# Antibody Fv variants against S100 calcium binding protein, beta

The target is S100 calcium binding protein, beta (neural), from Cichlidae.

Target sequence: MMTDLETSMATIIAVFQKYSEREGDKHKLKKGELKDLLHDELPDLMASVNDQAALDSLMESLDTDGDAECNFQEFMAFIATVTVCCHEFFKDEHE

Starting Fv, numbered sequentially along each chain: VH: DVQLQESGPSLVKPSQTLSLTCSVTGDSRSIGRLSWIRKFPGNRLEYMGYVSYSGRIFYNPSLKSRISITRDTSKNQYYLDLNSVTTEDTATYYCANTGLQYWGQGTLVTVSA VL: DIVLTQSPATLSVTPGNSVSLSCRASQSVRILLHWYQQKSHESPRLLIKYAQTLASGIPSRFRGRGRGTRFRLSINSVETEDFGMYFCQQDWSRAITFGGGTKLEIK

All structures and effects on binding are a prediction model's presumably reasonable estimates, and none is measured.

## The VL loops and the target's N-terminal helix

The first trial combines VH Y50D + VL R30N + VL Y50L, and predicted affinity decreases. VL R30 forms a salt bridge with target E21, whereas asparagine only grazes target A14 and Q17. VL Y50 rests against target T11 and hydrogen-bonds to E41, while leucine retains just a faint contact with T11. VH Y50D gives up a marginal contact with target R22. The VL losses offer a plausible explanation, although the three swaps cannot be separated.

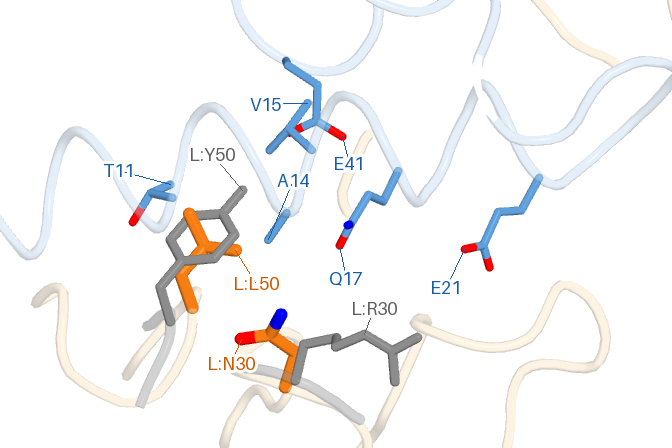
VL Y50L and VL R30N are shown with target T11, A14, E21 and E41, with old side chains in gray, new ones in orange and target residues in blue. These views use one predicted model apiece and draw its polar contacts as dashes; only those that persist from model to model count as bonds in the text.

Trial 2, VL R30K + VL T53R, leaves predicted affinity about the same. Lysine keeps the positive charge but loses the salt bridge to target E21, while VL R53 gains a hydrogen bond to target S8. The two effects may cancel, or both may be small.

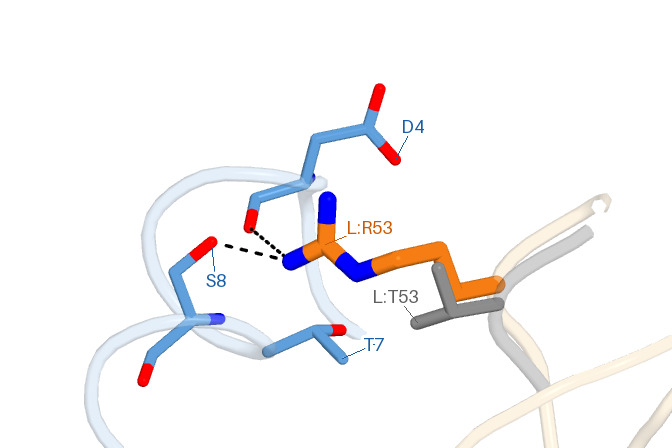
VL T53R is shown with target D4, T7 and S8.

In trial 3, VL A55Q is neither favored nor disfavored by the calculation. Neither side chain makes a lasting contact with the target, so the position appears to lie outside the interface. The starting design remains the parent sequence.

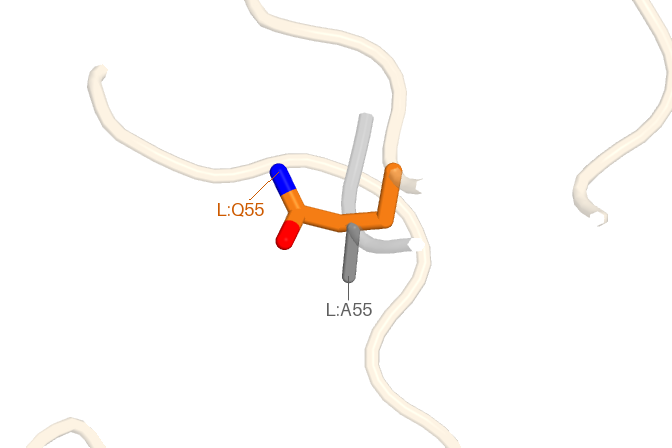
VL A55Q is shown with no target residue close enough to be drawn.

Trial 4 introduces VH G99N + VL R30Y + VL R94Q and is expected to enhance affinity. VL Y30 exchanges the salt bridge with target E21 for packing against A10, I13 and A14, a nonpolar helix face that suits an aromatic ring. VL R94Q removes a positive charge from beside target R22, and VH N99 comes lightly into contact with target K18 and E41. The pose also shifts, with VH R29 and VH S30 releasing target A47 and D44. No single swap can be credited, and all three enter the parent sequence.

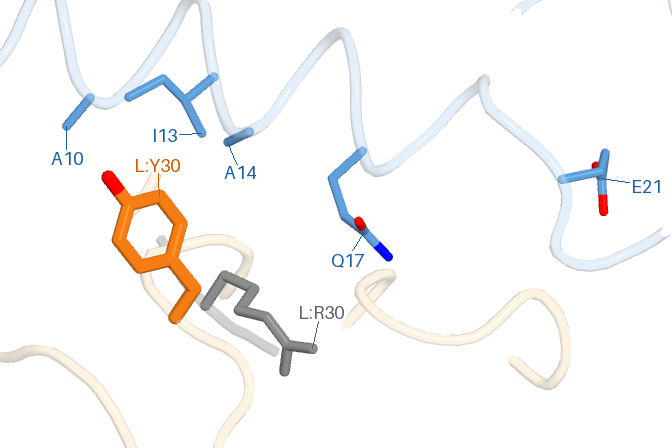
VL R30Y is shown with target A10, I13, A14, Q17 and E21.

## The VH loops and the center of the interface

Trial 5 makes the reversion VL Q94R, with no appreciable change in predicted affinity. Where glutamine has no stable partner, arginine now forms a salt bridge with target E21. This suggests that the preceding gain does not depend on glutamine here, though the parent sequence keeps it.

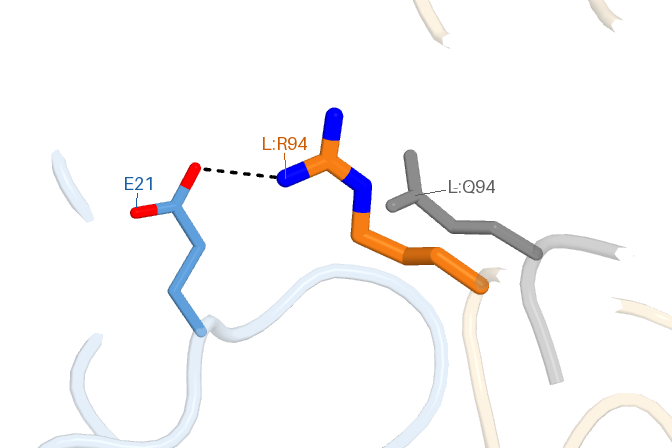
VL Q94R is shown with target E21.

The pair in trial 6, VH S52T + VH R56H, is level with the parent sequence by the score. Threonine preserves the hydrogen bond to target D36 and adds packing against it. Histidine loses the arginine's salt bridges to target E21, E33 and D36, while elsewhere VH R33 pairs with target D40. The lost bridges may be compensated, or may be worth little, as is common for ion pairs exposed to water. Neither swap is retained.

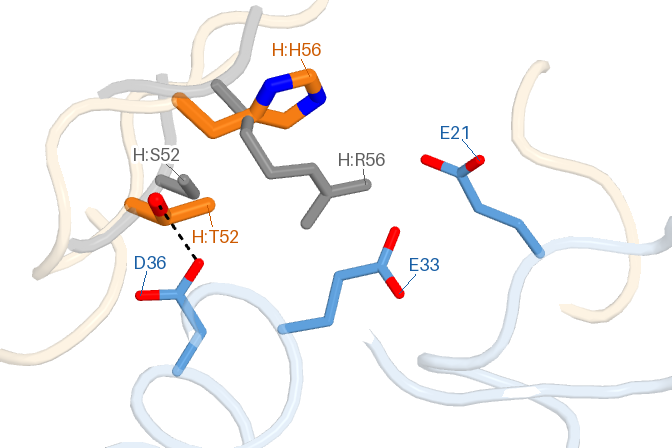
VH R56H and VH S52T are shown with target E21, E33 and D36.

With VH T98S + VL L32A in trial 7, predicted affinity increases. VH S98, in CDR-H3, still lies against target D40 and adds a hydrogen bond from its backbone to target K18. VL A32 gives up the leucine's packing against target A14 and K18. Elsewhere, VL Q52 engages target M2, and the backbone of VL W92 bonds to target Q17. Smaller side chains may let the Fv settle more comfortably, but their separate effects are unknown. Both join the parent sequence.

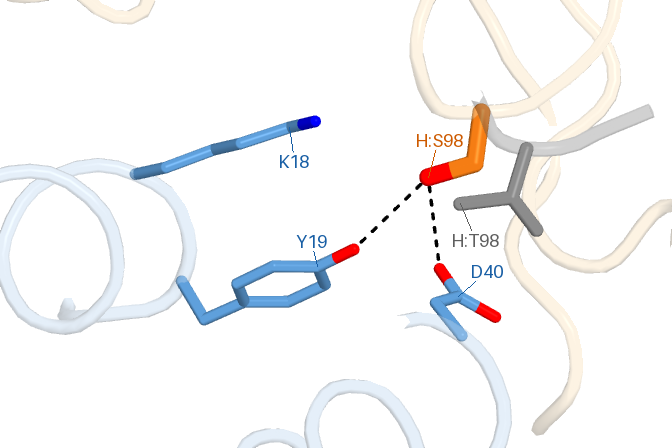
VH T98S is shown with target K18, Y19 and D40.

## CDR-H1 and CDR-L2

Trial 8 tests VH R33Y, which is expected to leave affinity essentially unchanged. The arginine sits near the like charge of target K18; tyrosine removes that charge and lies against target Y19 and D36. However, VH S98 loses its packing with target D40, which may offset any benefit. The swap is not kept.

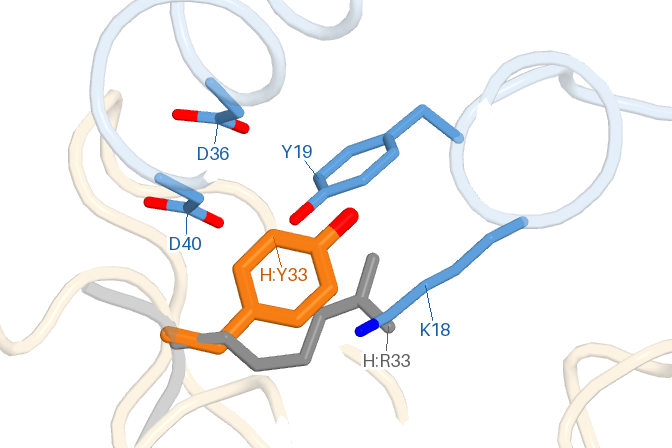
VH R33Y is shown with target K18, Y19, D36 and D40.

The calculation is indifferent to VH R29M in trial 9. Both residues hydrogen-bond to target H39 through their backbone, an interaction that needs no particular side chain. Arginine stays in the parent sequence.

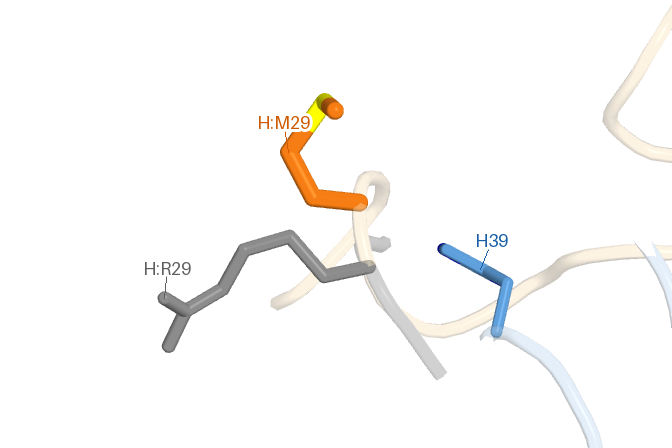
VH R29M is shown with target H39.

In trial 10, VL Q52F gives about the same predicted affinity and is not adopted. Glutamine hydrogen-bonds to target T7 and the backbone of M2. Phenylalanine cannot make these bonds but covers the same residues, so nonpolar contact may stand in for polar contact at the target's N-terminus.

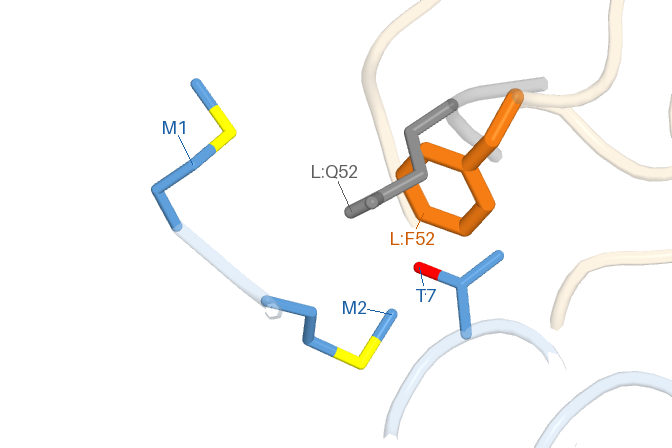
VL Q52F is shown with target M1, M2 and T7.

Trial 11, VH R33Q, is favored by the calculation and becomes the parent sequence. Glutamine removes the positive charge near target K18, hydrogen-bonds to target R22 and bonds through its backbone to target D40. VH Y50 also gains packing and a hydrogen bond with target R22. Charge removal alone seems insufficient, since tyrosine brings no gain in trial 8, and the backbone bond appears without benefit in trials 9 and 10. The likelier advantage is that a neutral, flexible amide helps VH engage target R22.

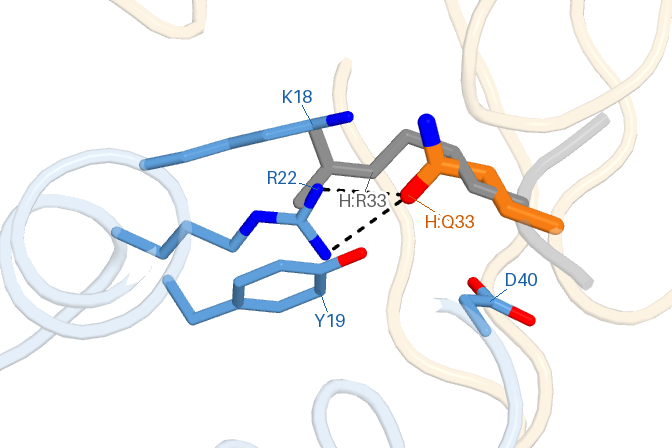
VH R33Q is shown with target K18, Y19, R22 and D40.

## CDR-H2 and the VL contact surface

Trial 12 pairs VH S52T + VL Y30W and is inferior by the score. Threonine again keeps the hydrogen bond to target D36. Tryptophan covers target A10 and I13 as tyrosine does, extends to A14 and bonds to the backbone of A10, so the local contacts do not explain the decline. Farther away, VL Q94 loses contacts with target E21 and R22. Because VH S52T is tolerated in trial 6, the bulkier ring is the likelier cause, though it is not tested alone.

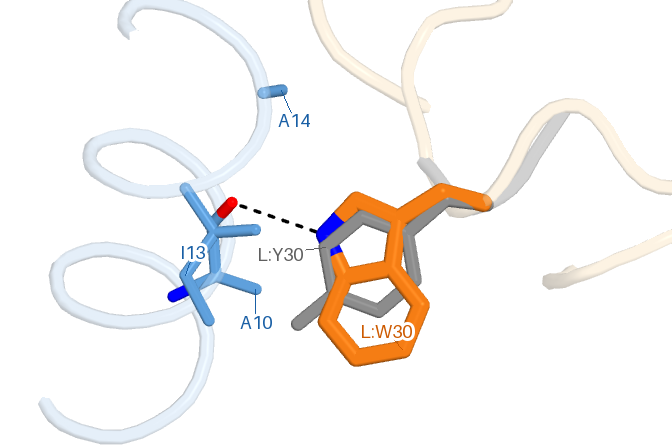
VL Y30W is shown with target A10, I13 and A14.

In trial 13, VH S52G + VH Y53D + VL D91E is expected to reduce affinity greatly. Glycine lacks the hydroxyl that bonds to target D36. VH Y53 lies across target K35, D36 and H39, whereas aspartate merely brushes H39 and brings negative charge toward an acidic stretch of helix. VL E91 preserves the salt bridge with target K18. The damage therefore probably arises in CDR-H2, where VH Y50 also loses its hold on target R22.

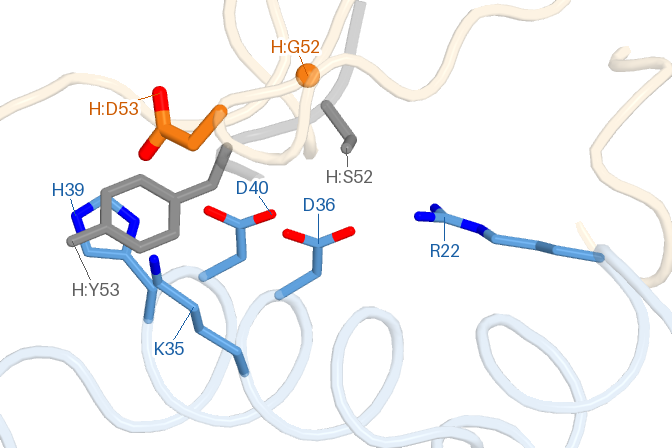
VH Y53D and VH S52G are shown with target R22, K35, D36, H39 and D40.

For VH S54T + VH R56T in trial 14, predicted affinity holds steady. VH T54 maintains the serine's side-chain and backbone hydrogen bonds to target D36 and adds packing against K35 and D36. VH T56 loses the salt bridge that arginine now makes with target E23. As in trial 6, this arginine appears replaceable, at least alongside a nearby serine-to-threonine swap. The parent sequence is unchanged.

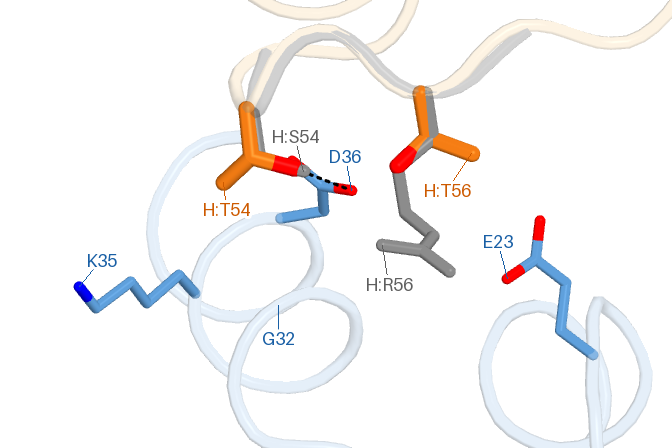
VH S54T and VH R56T are shown with target E23, G32, K35 and D36.

Trial 15, VL Q94E, is equivalent by the score and is not carried forward. In the current parent sequence, the glutamine contacts both target E21 and R22. Glutamate keeps the bond from its backbone to E21 and the packing against R22, while placing a like charge near E21. Having both an acidic and a basic neighbor may explain why this position accepts either charge.

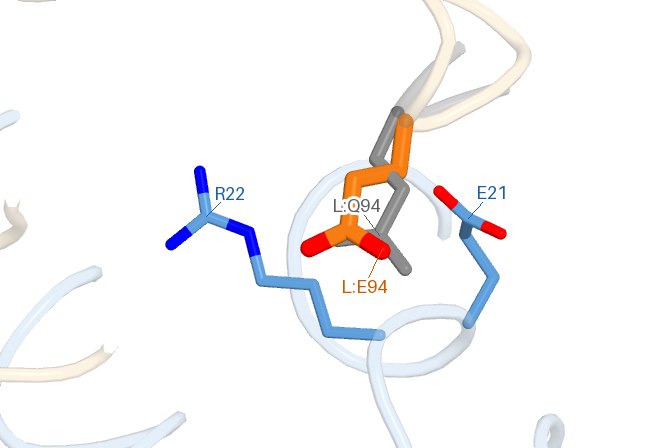
VL Q94E is shown with target E21 and R22.

Trial 16 makes VH S54D + VL Y30D, and predicted affinity decreases sharply. VH D54 loses the serine's hydrogen bonds to target D36, and the neighboring VH S52 loses its bond too, as might follow from placing one carboxylate near another. VL D30 abandons most of the ring's contact with target A10 and I13, a surface with nothing to stabilize a charge. Either swap could be costly, and their shares are unresolved.

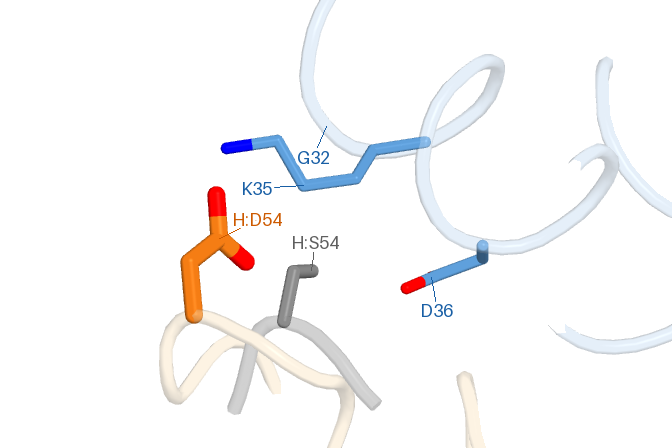
VH S54D is shown with target G32, K35 and D36.

In trial 17, VH R56S + VL Y50G + VL T53Y is disfavored by the calculation. Serine loses the salt bridge to target E23, and glycine removes the ring that covers target T11 and A14. VL Y53 gains packing against target T7, but VL Q52 lets go of target M2. Since other replacements of VH R56 are tolerated, the VL swaps, particularly the loss of VL Y50, are the more probable cause.

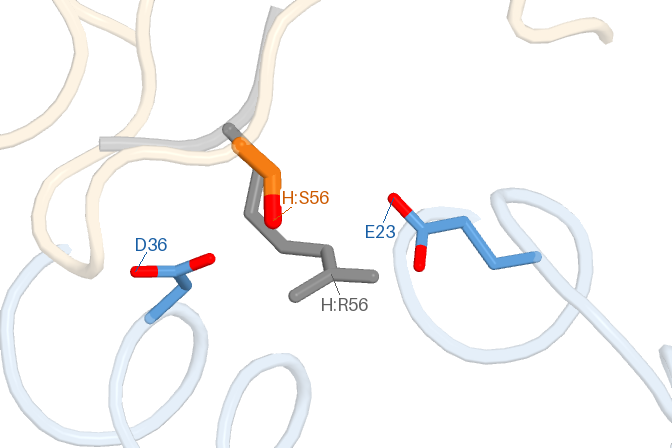
VH R56S is shown with target E23 and D36.

## The interface as a whole

The best design is the parent sequence established in trial 11, carrying VH R33Q + VH T98S + VH G99N + VL R30Y + VL L32A + VL R94Q. It is far superior to the starting design by the score, and its interface is predicted with confidence.

Final Fv: VH: DVQLQESGPSLVKPSQTLSLTCSVTGDSRSIGQLSWIRKFPGNRLEYMGYVSYSGRIFYNPSLKSRISITRDTSKNQYYLDLNSVTTEDTATYYCANSNLQYWGQGTLVTVSA VL: DIVLTQSPATLSVTPGNSVSLSCRASQSVYIALHWYQQKSHESPRLLIKYAQTLASGIPSRFRGRGRGTRFRLSINSVETEDFGMYFCQQDWSQAITFGGGTKLEIK

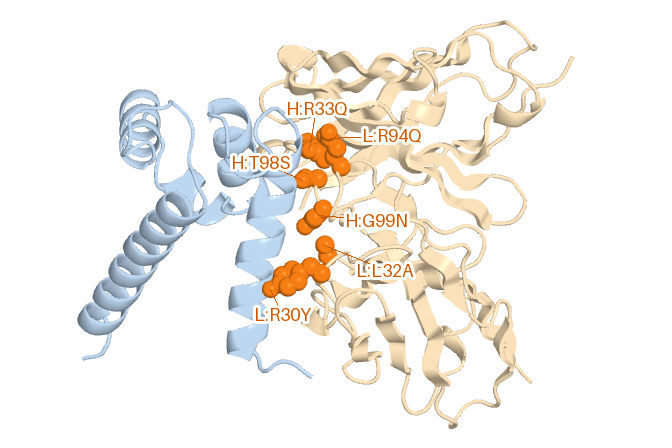
The final complex is shown with the target in pale blue, the binder in pale orange and the side chains that differ from the start as orange spheres.

On the target's N-terminal helix, the predictions favor aromatic and nonpolar cover for A10, T11, I13 and A14, supplied by VL Y30, VL I31 and VL Y50. Alongside these, VL W92 lies against target Q17 and the acidic VL D91 pairs with target K18. Around target D36, they favor small hydroxyl side chains at VH 52 and VH 54, with the ring of VH Y53 spanning target K35 to H39. Between these patches, the preference is for a neutral amide at VH 33, which joins VH Y50 in holding target R22, and for the smaller VH S98 and VL A32 taken together.

The calculation tolerates the single swaps tried at VH 29, VL 52, VL 55 and VL 94, and an added salt bridge is no assurance of higher predicted affinity. What it disfavors, always on the evidence of combined swaps, is aspartate at VH 53 or VH 54, loss of the hydroxyl at VH 52, removal of the ring at VL 50, and replacement of VL Y30 by either aspartate or the bulkier tryptophan.